Swapping side chains on a minibinder for flagellar FliJ

The target, the flagellar protein FliJ from Nitrosomonadaceae: MTKHSALDTLMELAQLRTDEAARRLGAVNAQGLDMEAKLGVLIQYRSEYLARFQASMQQGITASDWRNYQDFLDKLDAAIVQQREMVALMRQRVEASEVAWQSAKRTLKSYGTLAQRQARAQEQRTARHEQKETDEHASALVRSGVMH

The starting binder, 63 residues long: MPESRSERVLREFSERLERIRRRVERLGLEPGSPAYQAAARRAYSIKTLRADLLEAALEEDAR

Predicted starting complex, target first:
């Protein structure tokens, strides 16, 4: 077993962890975008209902209409507050997932650098061995006098 | 858990809105009367301010 074989195993593991972190980041990002879109929808509904409340006031709002608009807008604002808290928590998860992905990438790059250095050292060793074998072969031919 | 700025805005403004509604009931204001419509307009202004303050909290979170 050579050090090169062990390093290949470490690089495979680092690649797997990088791929895993990338998949997790993608899933968390998708969830975050969905939660932000839902918040946007709730805010749009609030704008529409505020406009309806204003129109009703201009026409002489009834007690029933006032109660209904107030109840719904109160519930809608509570839902908006809750959704904003969920968005904030999801943003934290996205950030943590990004940090984890960057860390996995750094580890993979570090092993890649070590692998490149080991490959250069092996190339130099192989080149010296091949040169030594060539020199020994030529010496053997001279000693034997085969050149007849 | 500490109450967030958004939770405080929601609670405080909802309490103000409920006080206005209860006062309208207690005084027996007629729908369509000037006093009733003034109270409704004030409630609308308070709901609009609540919406603006909640949006401001969103913008701070985005920074």
């Amino acid at each position: 077993m050579t050090k090169h074989s062990a390093l290949d195993t470490l690089m495979e593991l680092a690649q797997l962890r990088t791929d895993e972190a990338a998949r997790r980041l993608g899933a968390v990002n998708a969830q975050g975008l969905d939660m932000e879109a839902k918040l946007g929808v709730l805010i749009q509904y609030r704008s529409e209902y505020l406009a309806r409340f204003q129109a009703s006031m201009q026409q002489g709002i009834t007690a029933s209409d006032w109660r209904n608009y107030q109840d719904f807008l109160d519930k809608l604002d509570a839902a908006i507050v809750q959704q904003r808290e969920m968005v904030a928590l999801m943003r934290q998860r996205v950030e943590a997932s990004e940090v984890a992905w960057q860390s996995a990438k750094r580890t993979l790059k570090s092993y890649g650098t070590l692998a490149q250095r080991q490959a250069r050292a092996q190339e130099q060793r192989t080149a010296r061995h091949e040169q030594k074998e060539t020199d020994e072969h030529a010496s053997a031919l001279v000693r034997s006098g085969v050149m007849h | 858990m500490p109450e967030s700025r958004s939770e405080r805005v929601l609670r405080e403004f909802s309490e103000r809105l409920e006080r206005i509604r209860r006062r309208v009931e207690r005084l027996g204001l007629e729908p369509g009367s000037p006093a009733y419509q003034a109270a409704a307009r004030r409630a609308y202004s308070i709901k609009t301010l609540r919406a603006d303050l909640l949006e401001a909290a969103l913008e701070e979170d985005a920074r």

The site is a mostly helical surface of the target. One end offers the nonpolar Leu50, Phe53, Met57 and Trp66, and the other mixes Val81 with the charged Arg46, Asp74, Asp77 and Arg84. The binder lays two helices against it. All structures and binding effects here come from calculation, with nothing measured in a lab. Each step makes swaps in the parent, the best binder up to that point.

1. For binding to the target, is Pro31Ala/Ala40Gln/Lys47Phe an upgrade or a downgrade? Prediction: a large upgrade, and it becomes the parent. On the binder's second helix, Lys47 lies against target Phe53, Gln70 and Leu73 and forms a salt bridge with Asp74. Phe47 gives up the bridge, keeps the packing and adds target Leu50, so a ring plausibly suits this greasy patch better than a charge. Binder Gln40 rests on target Met57 and Trp66 as alanine did, and loop position 31 stays peripheral. No single swap can be credited.

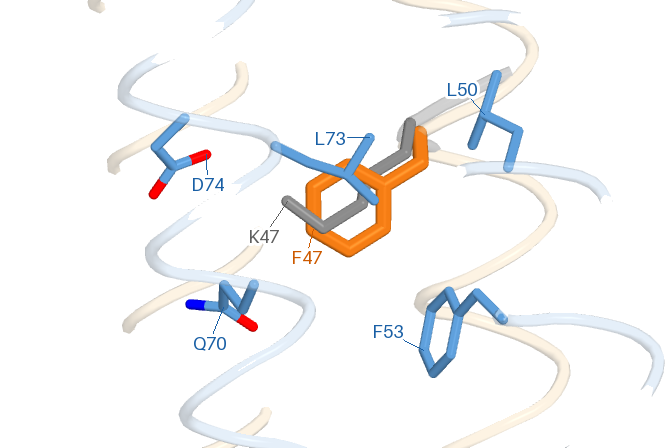
Lys47Phe among target Leu50, Phe53, Gln70, Leu73 and Asp74, with the old side chain gray, the new one orange and target residues blue. Here and below, any dashes link polar atoms that lie close in one sampled model; the text follows the consensus of the predictions, so the two can differ.

2. Up, down or flat: binding after Tyr44Asn/Leu58Gln? Prediction: flat, so the parent stays. Binder Tyr44 spreads over target Leu50, Phe53, Gln54 and Met57, while the smaller asparagine keeps only Gln54, hydrogen bond included. Farther along the second helix, Gln58 still leans on target Arg84, bonding to it and to the backbone of Val81. The pose shifts, and new polar contacts may offset the lost packing.

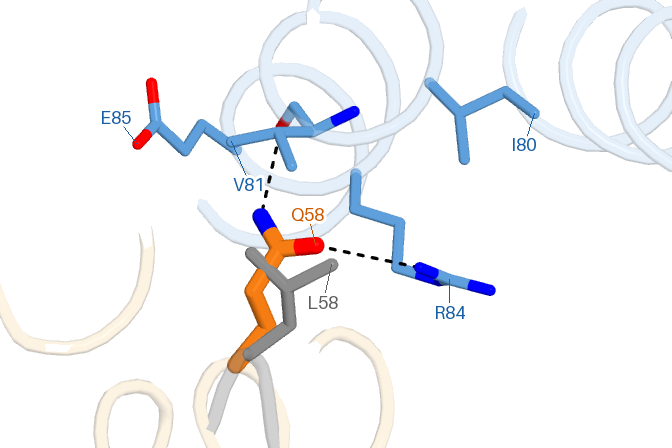
Leu58Gln near target Val81 and Arg84, with the old binder laid onto the new pose.

3. Would you keep Ile20Lys/Ala51Ile/Glu55Phe or drop it? Prediction: drop it; binding suffers badly. The variant cannot be placed reliably on the target, so only the parent's contacts offer clues. Binder Ile20, on the first helix, packs against target Trp66, while Ala51 touches target Arg46 and Glu55 pairs with its charge. A charge beside the tryptophan or extra bulk around the arginine could be responsible.

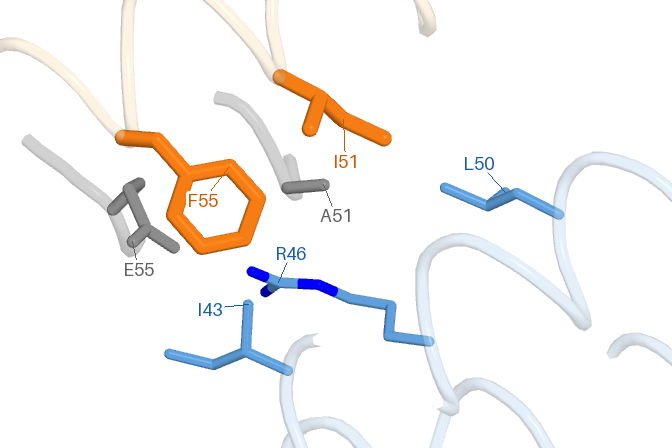
Glu55Phe and Ala51Ile, laid onto the parent's pose, near target Ile43, Arg46 and Leu50.

4. What would you expect from Leu17Tyr/Arg50Lys/Glu55Ala? Prediction: much weaker binding, with no trustworthy pose, and the parent stands. In the parent, binder Leu17 only grazes target Gln70 and Asp74, and a tyrosine may not fit there. Binder Arg50 bridges target Asp74 and Asp77 and bonds to the backbone of Leu73, a network that lysine may struggle to reproduce. Ala55 cannot pair with target Arg46. The blame cannot be divided.

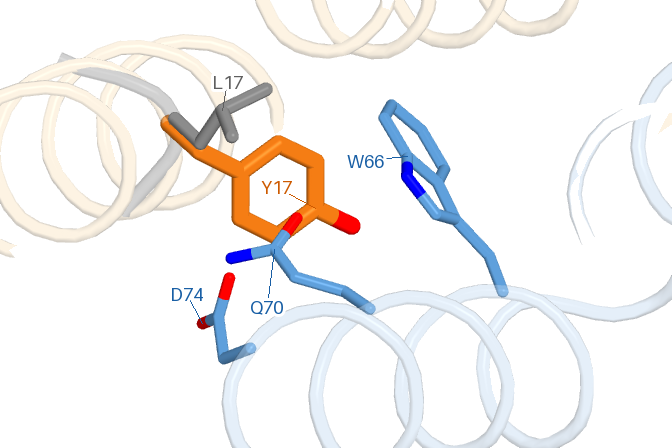
Leu17Tyr, laid onto the parent's pose, near target Trp66, Gln70 and Asp74.

5. Would ordering Leu17Phe/Gln40Asp/Tyr44Met give me a better binder? Prediction: no, a far worse one, with no dependable placement. Another ring at binder position 17 raises the suspicion of crowding near target Gln70. Replacing binder Gln40 also puts a charge where the parent meets the nonpolar target Met57 and Trp66. Met44 cannot make tyrosine's hydrogen bond to target Gln54, although the loss of the ring itself was tolerated in step 2.

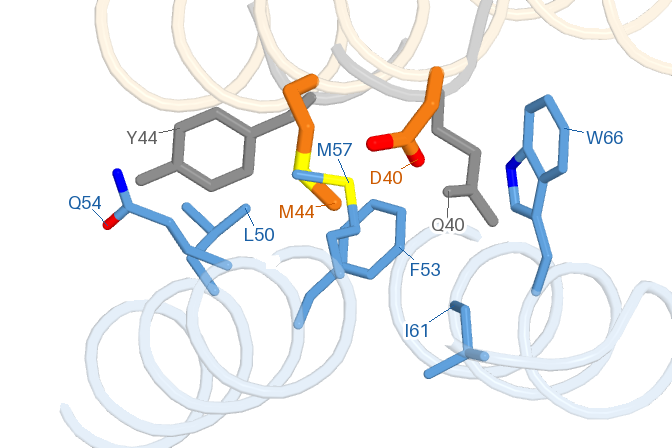
Tyr44Met and Gln40Asp, laid onto the parent's pose, near target Phe53, Gln54, Met57 and Trp66.

6. How does Arg21Glu/Arg50Lys/Ala62Glu rate as a change to binding? Prediction: very harmful, so it is set aside. The charges look favorable: binder Glu21 turns a repulsion with target Arg67 into a salt bridge, and Glu62 gains one with target Arg91. Yet position 21 stops packing on target Trp66 and Gln70, and Lys50, while still bridging both target aspartates, loses the bond to the Leu73 backbone. Binder Tyr44 also leaves target Phe53, and Glu55 leaves Arg46. Arginine's shape may matter beyond its charge.

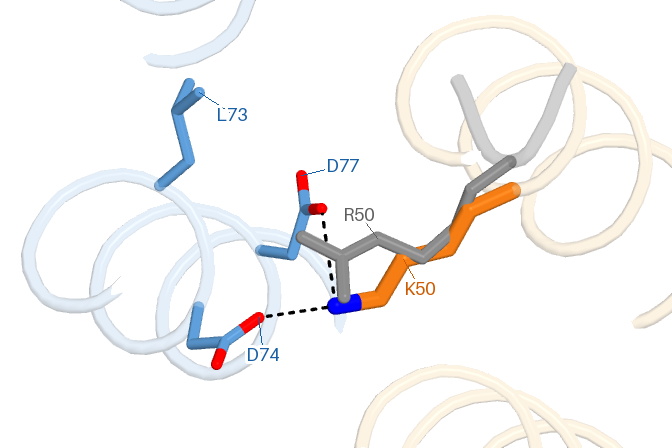
Arg50Lys beside target Leu73, Asp74 and Asp77.

7. Is Leu17Ile/Phe47Leu an upgrade or a downgrade? Prediction: neither; a sideways move that leaves the parent in place. Binder Ile17 settles against target Gln70, which leucine only brushed. Leu47 holds on to target Leu50 and Phe53 but no longer reaches Gln70 or Leu73. This suggests that position 47 can manage with a nonaromatic hydrophobic side chain, unless Ile17 is masking a loss.

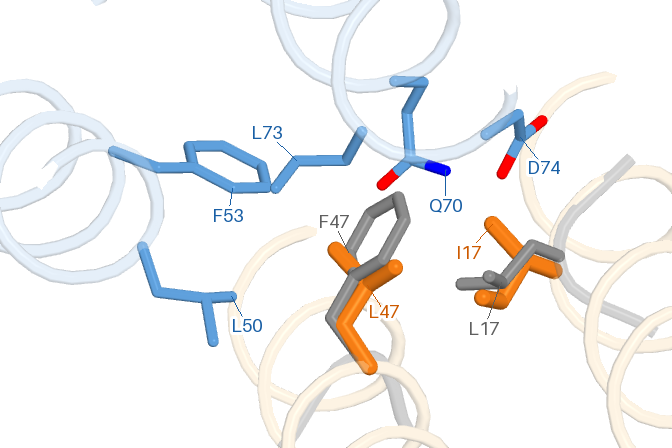
Phe47Leu and Leu17Ile near target Leu50, Phe53, Gln70 and Leu73.

8. Up, down or flat after Ala39Leu/Glu55Phe/Leu58Val? Prediction: down, and the parent is kept. Binder Phe55 exchanges the salt bridge to target Arg46 for packing on Ile43, and binder Arg50 now sits near the like charge of that unpaired arginine. Val58 still touches target Arg84 but lacks the parent's backbone hydrogen bond to it. Binder position 39 only skims target Trp66 either way. The cost probably arises around the target's arginines.

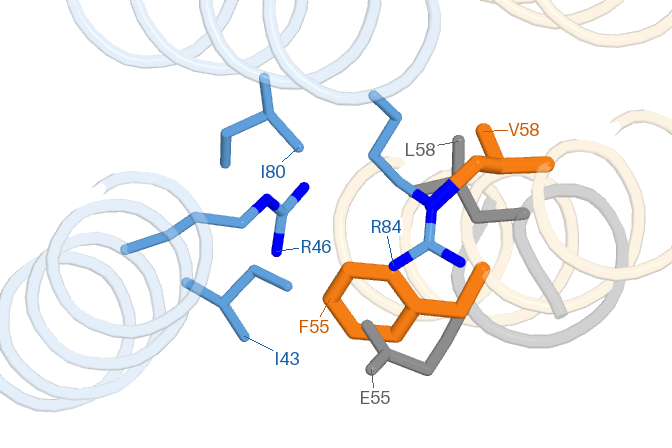
Glu55Phe and Leu58Val near target Ile43, Arg46 and Arg84.

9. Keep or drop Ala39Val/Ala51Arg/Glu59Asp? Prediction: drop it; binding suffers. Binder Arg51 extends alanine's contact with target Arg46 to Leu50, but brings a positive charge to an already positive spot. Val39 remains at the fringe of target Trp66, and neither acid at binder position 59 makes a lasting contact. Elsewhere, binder Leu58 gains target Leu39 while Ile20 slips off Trp66. That slip or the added charge may explain the decline.

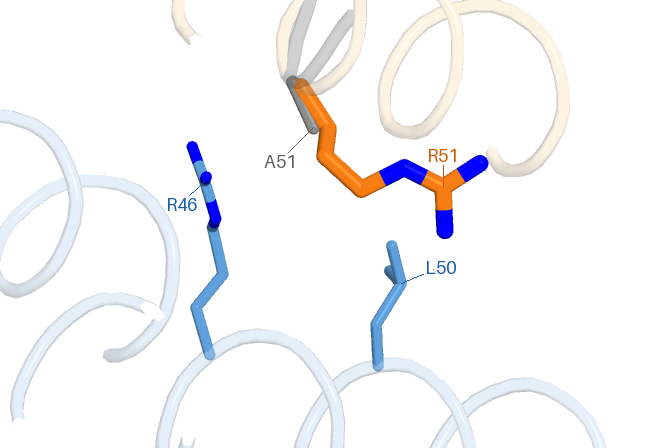
Ala51Arg beside target Arg46 and Leu50.

10. What would you expect from Leu17Ala/Glu18Asp? Prediction: stronger binding, and this variant becomes the parent. Both swaps shorten first-helix side chains that hardly touched the target. Binder Asp18 now hydrogen-bonds to target Gln70, despite lying near the like charge of Asp74, while Ala17 stays marginal. Binder Ser14 gains a bond to target Asp74 and Leu54 packs on Val81, though Phe47 loses target Phe53 and Glu25 its bridge to Arg67. Less bulk may let the helix seat better, but neither swap is tested alone.

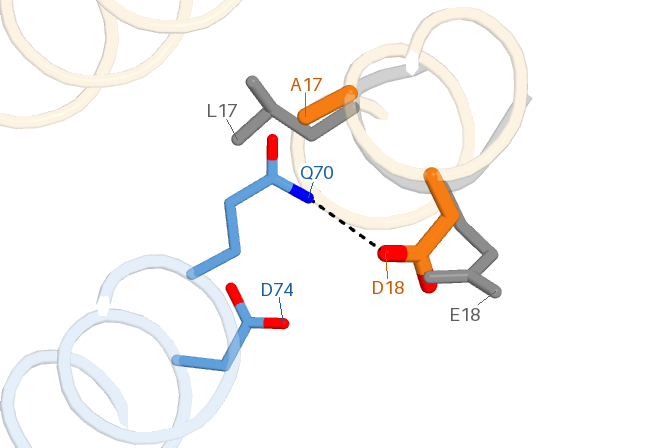
Glu18Asp and Leu17Ala beside target Gln70 and Asp74.

11. Would ordering Ala39Leu/Glu55Gln give me a better binder? Prediction: no, an equivalent one, so the parent is unchanged. Binder Leu39 again only skims target Trp66. Gln55 keeps glutamate's shape without its charge, and the salt bridge to target Arg46 fades to a light touch, while binder Leu10 picks up target Val81. The bridge therefore looks dispensable, and its loss alone is unlikely to explain the earlier setbacks involving position 55.

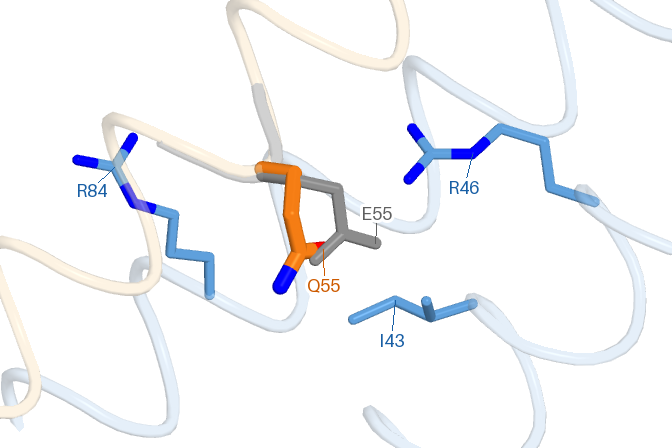
Glu55Gln near target Ile43, Arg46 and Arg84.

12. How does Ile20Leu/Phe47Trp rate? Prediction: harmful, and it is not carried forward. Binder Trp47 adds target Leu50, Phe53 and a backbone hydrogen bond with Arg46 to phenylalanine's contacts with Gln70 and Leu73. However, binder Leu20 loses isoleucine's hold on target Trp66, and the Glu55 salt bridge disappears. Isoleucine's branching may be needed to meet the tryptophan, or the larger ring at 47 may disturb the fit.

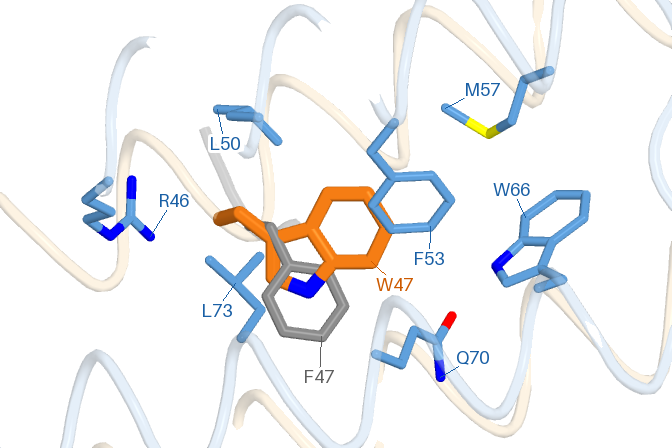
Phe47Trp among target Arg46, Leu50, Phe53, Gln70 and Leu73.

13. Is Arg41Gln/Leu54Met/Leu58Ala an upgrade or a downgrade? Prediction: neither, and the parent remains. Binder Met54 packs on target Asp77 and Val81 as leucine did, without the backbone bond to Arg84. Ala58 keeps target Arg84 but gives up Leu39, and binder position 41 stays at the edge of target Met57. Binder Phe47 regains target Phe53 as Glu55 loses its bridge. Methionine seems a fair nonpolar substitute, and position 58 appears to need little bulk.

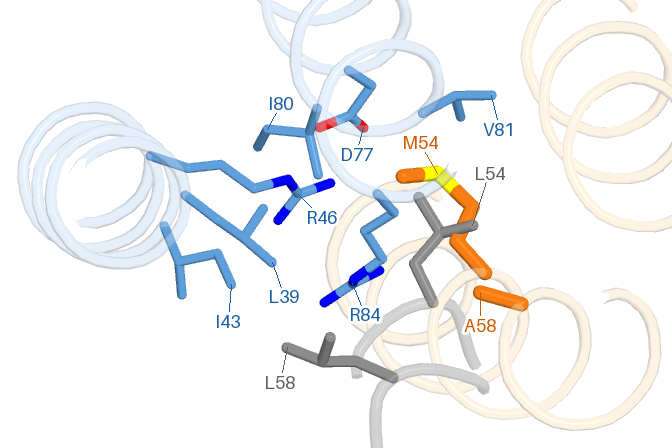
Leu54Met and Leu58Ala near target Leu39, Asp77, Val81 and Arg84.

14. Up, down or flat after Ser14Arg/Leu54Arg? Prediction: sharply down, with no credible pose, so it is discarded. In the parent, binder Ser14 hydrogen-bonds to target Asp74, and Leu54 sits on target Asp77 and Val81. The nearby aspartates might seem to invite arginines, but binder Arg50 already pairs with them. A long charged chain could crowd position 14 or spoil the nonpolar contact at 54.

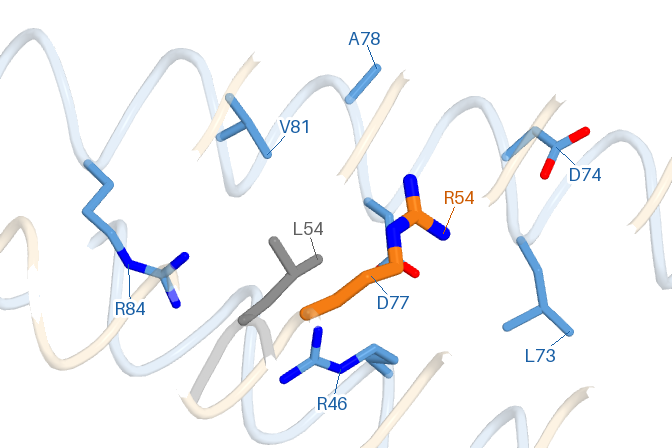
Leu54Arg, laid onto the parent's pose, near target Asp77, Val81 and Arg84.

15. Keep or drop Thr48Ser/Leu54Asn/Glu55His? Prediction: drop it; binding suffers severely, and the complex is too uncertain to read. Binder Thr48 has only a glancing contact with target Leu50 to lose. His55 removes the charge pairing with target Arg46, a loss tolerated in step 11. Suspicion falls more on binder Asn54, a short polar group where leucine covered target Val81, though it is not isolated.

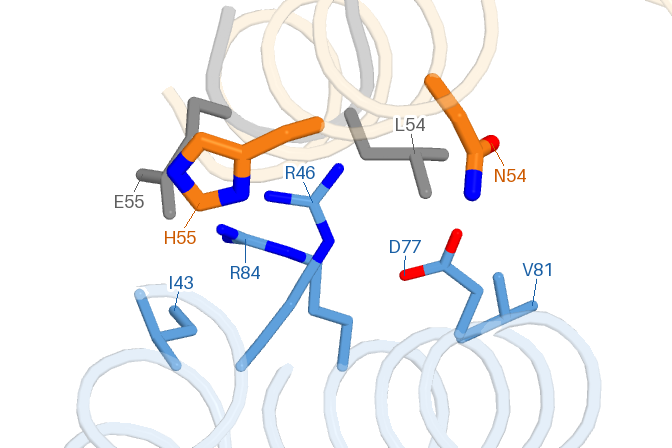
Leu54Asn and Glu55His near target Arg46, Asp77, Val81 and Arg84.

16. What would you expect from Ser6Val/Ala51Asn/Leu54His? Prediction: much weaker binding, without a reliable pose, and the parent is retained. Binder Ser6 and Leu54 both meet target Val81 in the parent, and Ala51 lies against target Arg46. Valine and asparagine add bulk at what may be tight spots, and histidine makes position 54 polar. This fits a preference for a nonpolar residue there, although the other swaps could contribute.

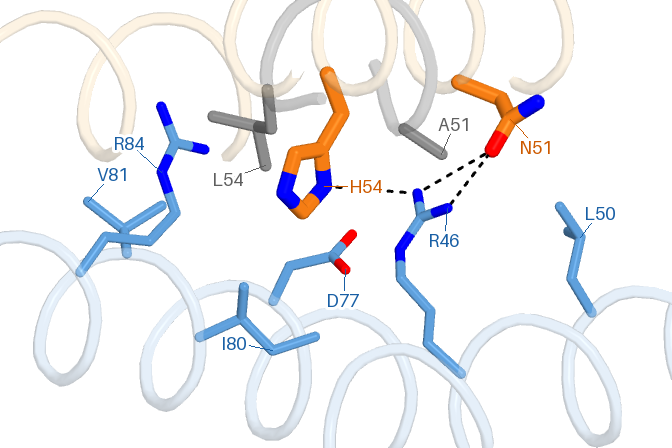
Leu54His and Ala51Asn near target Arg46, Asp77, Val81 and Arg84.

The best design overall comes from step 10 and carries Leu17Ala/Glu18Asp/Pro31Ala/Ala40Gln/Lys47Phe. It has a confidently modelled interface and is predicted to bind far better than the starting binder.

Its sequence: MPESRSERVLREFSERADRIRRRVERLGLEAGSPAYQAAQRRAYSIFTLRADLLEAALEEDAR

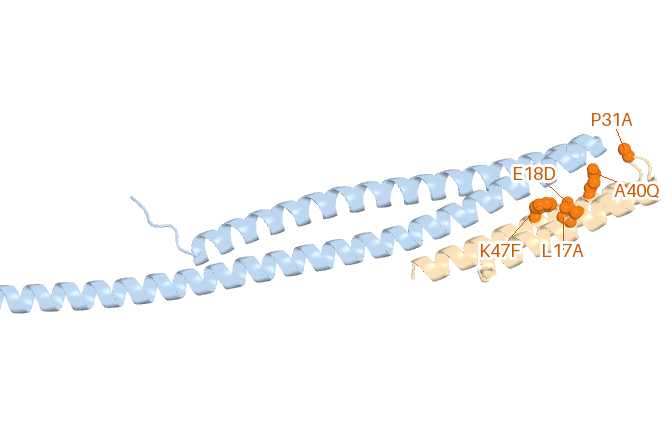
The final complex, with the target pale blue, the binder pale orange and the side chains that differ from the start as orange spheres.

What does this target want from a binder? Since every step combines swaps, preferences at single positions are inferences. The predictions favor covering target Trp66 with binder Ile20, Arg21, Val24, Tyr36, Gln40 and Ala43, with Tyr44 spanning the neighboring nonpolar patch. They favor phenylalanine, or perhaps leucine, at binder position 47 and leucine or methionine at 54, against target Val81. On the polar side, they favor binder Arg50 across target Asp74 and Asp77, with the short Ser14 and Asp18 bonding to target Asp74 and Gln70, and alanine at 17 and 51. Binder position 55 tolerates glutamine, and 58 tolerates glutamine or alanine.

The predictions argue against variants with rings at binder position 17, replacements for Ile20, a charge at 40, lysine at 50, larger residues at 51, and polar or charged ones at 54. Extra salt bridges or a broader contact at one position do not by themselves bring stronger predicted binding.